# Edits to a nanobody directed at a cobalamin B12-binding domain

The target is a bacterial cobalamin B12-binding domain-containing protein.

Target sequence: MKKNIRILLAKPGLDGHLRGINVLAKALMDAGMEVVYLGVDLTPNEIAQAAVEEGADIIGLSIHAGGAVTLFSKVKSALSEQGGDNIPILVGGIITPKEKPKLREMGVVEIFGPGSRLQSIIRCINETVQHAGL

Starting nanobody (VHH), numbered sequentially along the chain: QVQLVESGGGLVQAGGSLRLSCAASRSLFGLQSIGWYRQAPGKQRELVADINYNGEPNYADSVKGRFTIARDNAKNTAYLQMNSLKPEDTAVYYCNANKYSRYFIFLWGQGTQVTVSS

Predicted structure:
């Protein structure tokens, strides 16, 4: 049976900026993807729990309040503890040049800054889930 | 995890009827809406009909008066009755649902082909 890609979108931390992630969510839905959209204020453990419970194929973290390396690390650790360590993670938002190489070293699939094209994000998601063994 | 499975598609002559079903792997209770989109080759998916948790339906102008949507929460199933079918209704029909609880979940079925011959 053909499986639709299910992506979990999260904005960890206290961040009321929903406009960009809502635009992305709609574009993903229009592209035929299933979306699990988390609100703000969720902890890394809650993000990992939702991803595992809902069977997410990939996670997109939207980080605008700083601390991307710490948040990525905590989400990845929480996934490992909950049996989701194979779920790939994309990071977007405001990511400093200093943070980018650290995130890459830690295994982030891709980093998308402000102004990234929606079609590039969609293509990356499709390719990433394909490479993950489907 | 919730999954949606459509059935009931097929080939039908213009003026005929089909009934699509969408079964959810978990209870539909608490779903914000469940409905149907369709996609013809080379076109974007477009809303056909949806029905909210209160049972209030919403229809695209192109299907009003011909299509009826209903939900049966006891069977975890939604139905789209399609009457007076036209060749222009030919498309892959996708069940769609969204669930709102602690977070928002947007789901698609796998699609069922509807072909209306003249």

All structures and binding outcomes here are predictions from modelled complexes, not measurements.

## Leu107 to Gln

When Leu107 to Gln is introduced, the predicted complex is far weaker, and the starting design remains the current lead. Leu107, in the binder's CDR3, rests against Glu34 on a target strand, whereas the glutamine variant cannot be placed reliably. A polar amide may be a poor substitute for leucine's nonpolar packing.

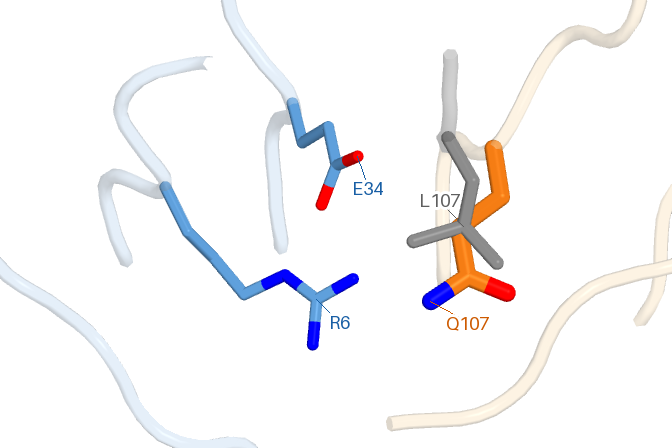
Leu107 to Gln, with the old side chain in gray, the new one in orange, and target Arg6 and Glu34 in blue. These views use one predicted model apiece and draw its polar contacts as dashes; the text follows the consensus of the predictions, so the two can differ.

## Tyr103 to Val

After Tyr103 to Val, the computed affinity is much lower than the current lead's. This CDR3 tyrosine lies against target Val36, Leu38, Ala50 and Glu54, and hydrogen-bonds to Glu54. The variant has no dependable pose, probably because valine is too short to span that surface and cannot supply the bond. Tyrosine stays.

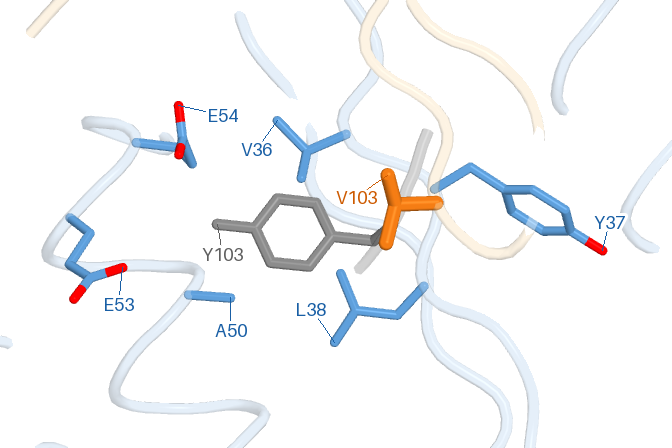
Tyr103 to Val, laid onto the earlier design's pose, with target Val36, Leu38, Ala50 and Glu54.

## Tyr103 to Phe

If Tyr103 to Phe is introduced, binding is expected to weaken sharply, so the edit is dropped. Phenylalanine retains the ring but lacks the hydroxyl that bonds to target Glu54, and no well-defined complex emerges. Since only the hydroxyl differs, that bond appears important for anchoring the loop.

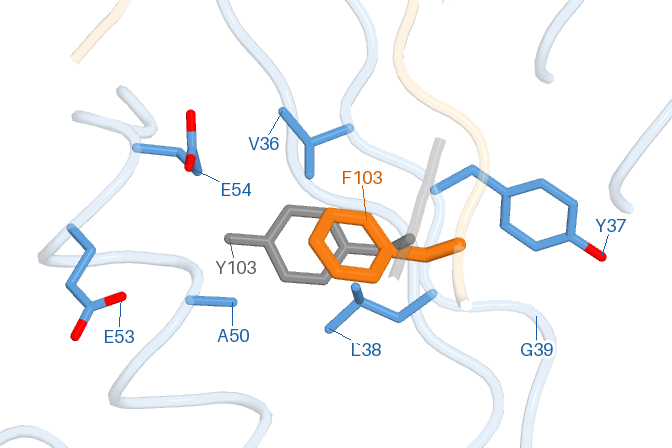
Tyr103 to Phe, shown with target Val36, Leu38, Ala50 and Glu54.

## Phe106 to Gly

In the model, the Phe106 to Gly variant seems to bind far less strongly than the current lead. Phe106, also in CDR3, covers Met29 on a target helix and pairs its backbone with target Val35. The variant gives no trustworthy pose and is set aside. Glycine removes the side chain and may also make the paired backbone too flexible.

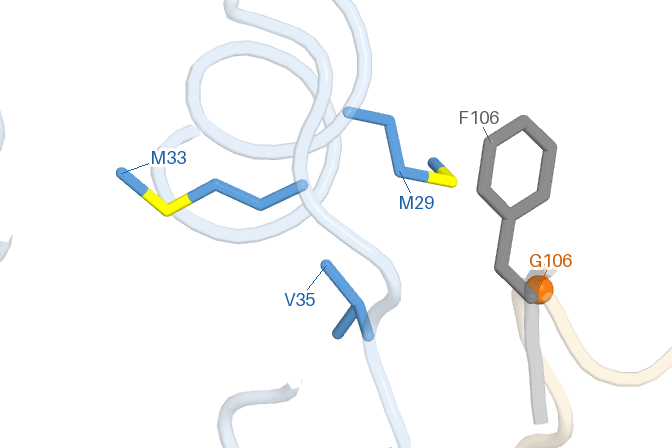
Phe106 to Gly, beside target Met29, Met33 and Val35.

## Leu107 to Tyr

As modelled, Leu107 to Tyr renders the binder less sticky toward the target, and leucine is retained. The tyrosine leans on target Arg6 in place of Glu34. Binder Trp108 loses its hydrogen bond to the target's Met29 backbone, and binder Gln110 leaves target Met1. The larger ring may displace the framework segment that follows CDR3.

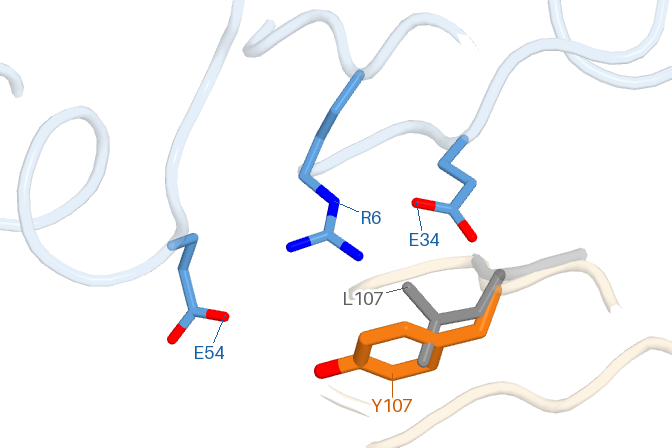
Leu107 to Tyr, with target Arg6, Glu34 and Glu54.

## Phe104 to Trp

In silico, the Phe104 to Trp variant's affinity improves over the current lead, and the edit is carried forward. Phe104 in CDR3 touches target Met29 and Tyr37 and forms a main-chain hydrogen bond with Tyr37. Tryptophan preserves the Tyr37 interactions but gives up Met29, while binder Phe106 gains packing against target Val35. The broader indole may seat the loop better along the target strand.

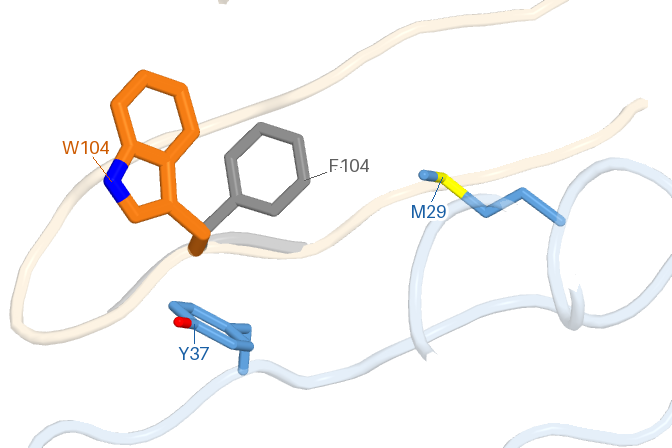
Phe104 to Trp, next to target Met29 and Tyr37.

## Leu107 to Thr

When Leu107 to Thr is introduced into the current lead, now carrying Trp104, the modelled complex is much weaker. Leucine's contact with target Glu34 gives way to an uncertain binding arrangement, and the edit is discarded. Threonine is shorter, more polar and branched next to the backbone, any of which could contribute.

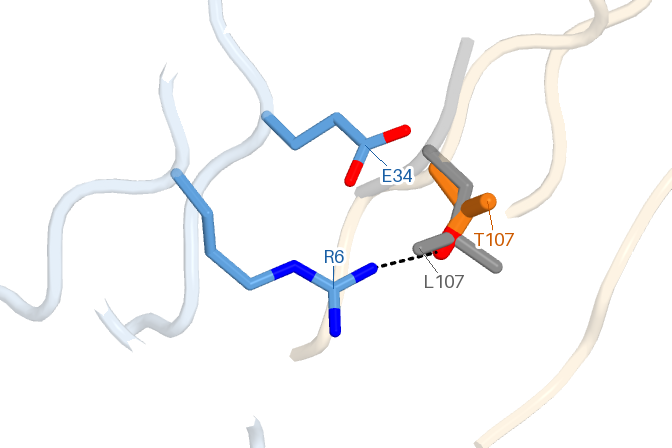
Leu107 to Thr, near target Arg6 and Glu34.

## Phe106 to Ser

After Phe106 to Ser, the predicted affinity is lower, and the current lead stands. Serine maintains the backbone pairing with target Val35 but loses the ring's packing against Met29 and Val35. Binder Trp104 picks up contact with those residues, while a salt bridge between binder Arg102 and target Glu53 disappears. The tryptophan's new contacts apparently cannot offset these losses.

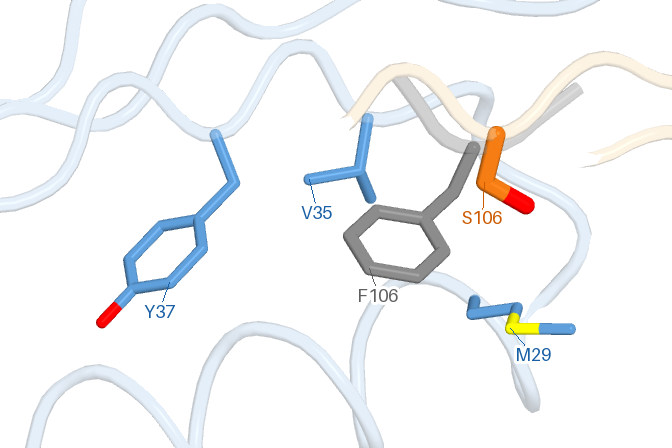
Phe106 to Ser, with target Met29, Val35 and Tyr37.

## Tyr103 to Leu

If Tyr103 to Leu is introduced, binding is predicted to weaken greatly. Tyrosine's fit against target Val36, Leu38, Ala50 and Glu54 has no reliably modelled counterpart in the variant, so it is retained. Together with valine and phenylalanine, leucine suggests that hydrophobic bulk is insufficient without a hydroxyl reaching target Glu54.

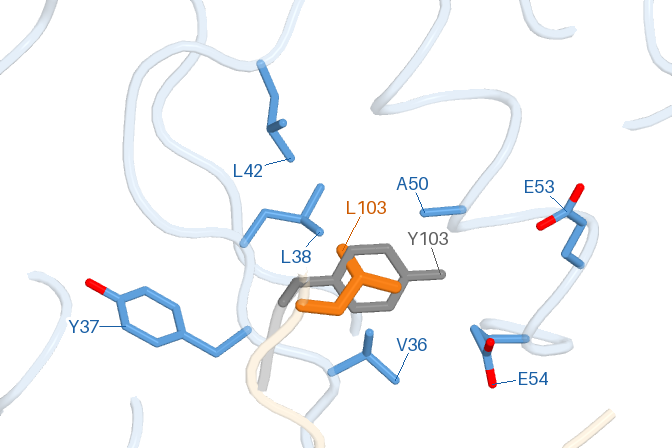
Tyr103 to Leu, among target residues including Val36, Leu38, Ala50 and Glu54.

## Leu107 to Val

By prediction, the Leu107 to Val variant appears to bind less strongly than the current lead, and it is not kept. Valine still touches target Glu34, but binder Trp108 loses hydrogen bonds to target Asn4 and Met29, and binder Phe106 no longer packs against target Val35. Trp108 instead rests on Asn4 and bonds to the backbone of target Gly32, which binder Arg45 also contacts. This rearrangement seems a poor exchange.

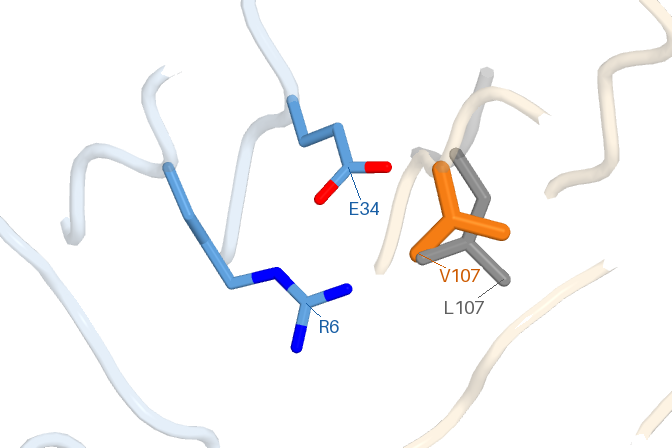
Leu107 to Val, alongside target Arg6 and Glu34.

## Leu107 to Ile

In the calculation, Leu107 to Ile makes the binder far less sticky, so leucine again stays. Isoleucine preserves the contact with target Glu34, yet binder Trp108 loses its hydrogen bonds to target Asn4 and Met29. Because the side chains are isomers, shape is the likely cause: branching beside the backbone may shift the neighbouring tryptophan.

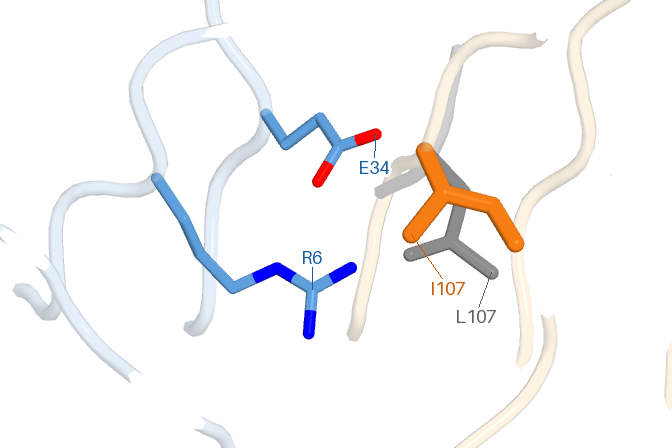
Leu107 to Ile, with target Arg6 and Glu34.

## Ile105 to Val

In silico, the Ile105 to Val variant's affinity rises above that of the current lead, which it replaces. Ile105 in CDR3 contacts target Val36 and Glu54, whereas valine contacts only Val36. Trimming the side chain may ease crowding beside the charged Glu54 while preserving the hydrophobic contact, although no new interaction confirms this.

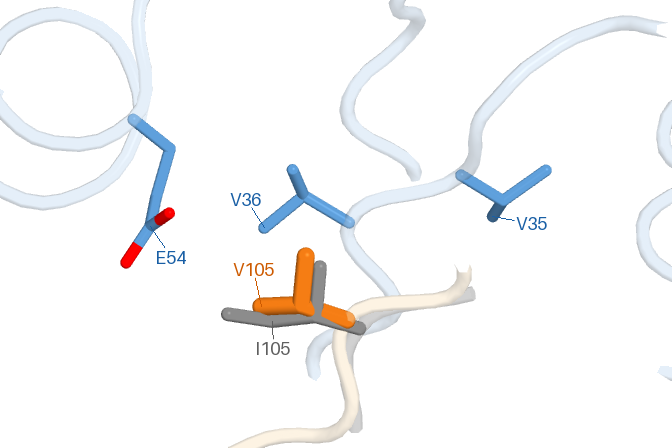
Ile105 to Val, near target Val35, Val36 and Glu54.

## Tyr53 to Lys

When Tyr53 to Lys is introduced, the predicted complex is tighter, and Lys53 joins Trp104 and Val105 in the current lead. Neither residue at this CDR2 position makes lasting contact with the target, so the contacts do not explain the gain. Longer-range attraction to the acidic residues of the site is one possibility.

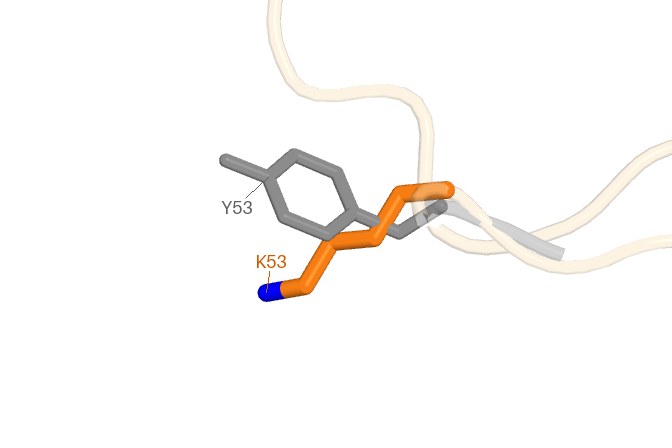
Tyr53 to Lys, with no target residue close enough to be drawn.

## Phe106 to Ser, revisited

After Phe106 to Ser is made in the updated lead, the computed affinity is far lower, and the edit is dropped. Serine this time retains contact with target Met29 and the backbone pairing, but again loses packing against Val35. Binder Gln1 leaves target Glu54, and binder Gln110 gains a hydrogen bond to the backbone of target Lys2. A small polar group apparently cannot replace the ring, even when it reaches Met29.

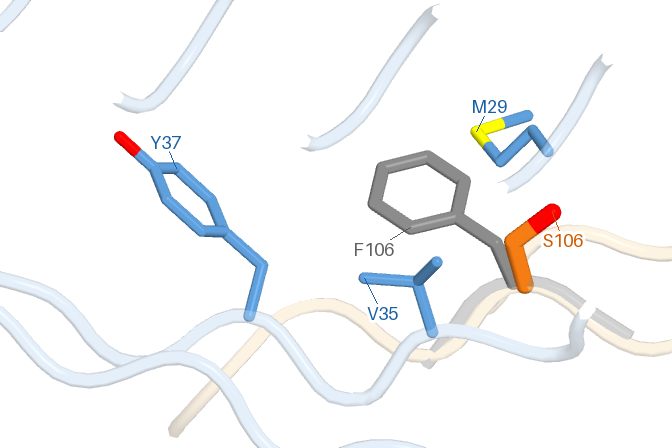
Phe106 to Ser, beside target Met29, Val35 and Tyr37.

## Leu107 to Thr, revisited

If Leu107 to Thr is introduced into the current lead, binding is expected to weaken severely, and leucine is kept. Threonine trades packing against target Glu34 for a hydrogen bond to target Arg6. Binder Trp108 loses its bonds to target Asn4 and Met29, as with valine and isoleucine, and binder Gln1 leaves target Gly55. The pattern suggests that beta-branched residues here disturb Trp108.

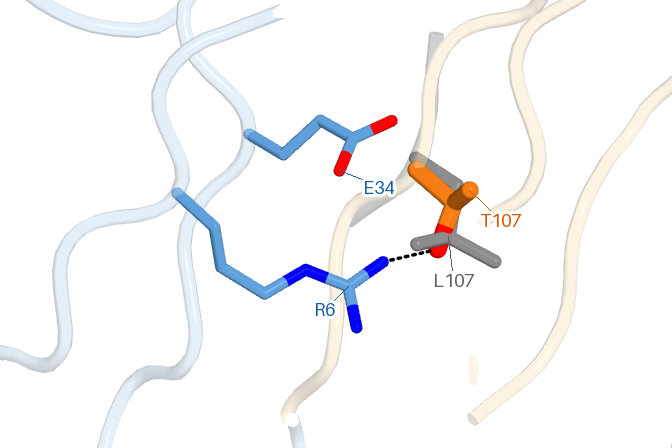
Leu107 to Thr, shown with target Arg6 and Glu34.

## Lys99 to Arg

The Lys99 to Arg variant is predicted to bind about as strongly as the current lead, and it is not adopted. Lys99 in CDR3 only grazes target Glu54, whereas arginine forms a salt bridge with it. The cost of removing water from the charges and ordering a long side chain may cancel the attraction.

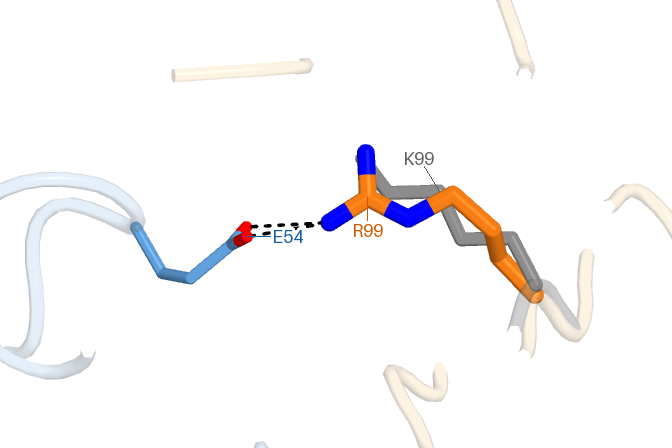
Lys99 to Arg, with target Glu54.

## Trp104 to Gln

In the model, Trp104 to Gln leaves the binder less sticky toward the target, so tryptophan remains. Glutamine keeps the main-chain hydrogen bond and the packing with target Tyr37, so the contact partners alone do not explain the decline. A flexible amide probably offers Tyr37 a poorer surface than a broad, rigid indole.

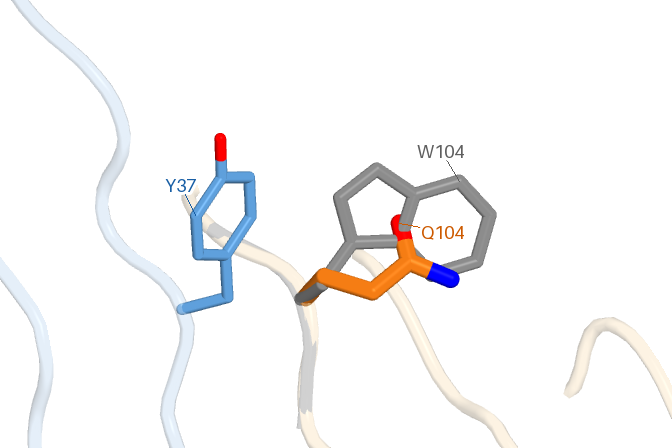
Trp104 to Gln, next to target Tyr37.

## Gly30 to Ile

In silico, the Gly30 to Ile variant's affinity declines relative to the current lead, and glycine is retained. Neither residue at this CDR1 position steadily engages the target. Binder Gln1 gains a hydrogen bond to target Arg6 and loses packing against Gly55, while target Glu54 gains a salt bridge from binder Lys99 and contact with binder Val105. These changes do not readily explain the result; the loop may need a conformation that glycine allows.

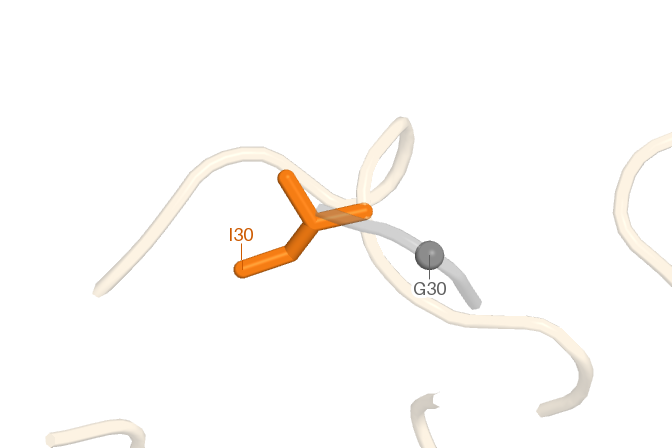
Gly30 to Ile, with no target residue near enough to appear.

## The final design and what the target favors

The best design combines Tyr53 to Lys, Phe104 to Trp and Ile105 to Val. It is predicted to bind far better than the starting nanobody, and its interface is modelled with confidence.

Final sequence: QVQLVESGGGLVQAGGSLRLSCAASRSLFGLQSIGWYRQAPGKQRELVADINKNGEPNYADSVKGRFTIARDNAKNTAYLQMNSLKPEDTAVYYCNANKYSRYWVFLWGQGTQVTVSS

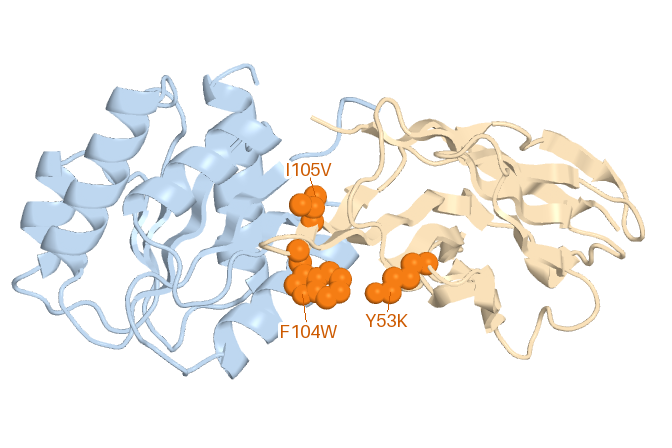
The whole final complex, with the target in pale blue, the binder in pale orange and the side chains that differ from the start as orange spheres.

The predictions favor a binder whose residues 103 to 108 run along a target strand, with the backbones of 104 and 106 bonded to target Tyr37 and Val35. The framework extends this interface: binder Trp108 engages target Asn4, Met29 and Gly32 to Glu34, while the backbones of binder Val2 and Gly109 bond to target Arg6 and Asn4, respectively.

Among the side chains tried, the models prefer tyrosine with its hydroxyl at 103, tryptophan at 104 against target Tyr37, a compact valine at 105 against target Val36, phenylalanine at 106 over target Met29, and leucine at 107. Away from the contacts, they favor lysine at binder position 53 and glycine at 30. They disfavor purely hydrophobic replacements at 103, glutamine at 104, small residues at 106, and polar, aromatic or beta-branched residues at 107. An added hydrogen bond or salt bridge does not by itself promise tighter predicted binding.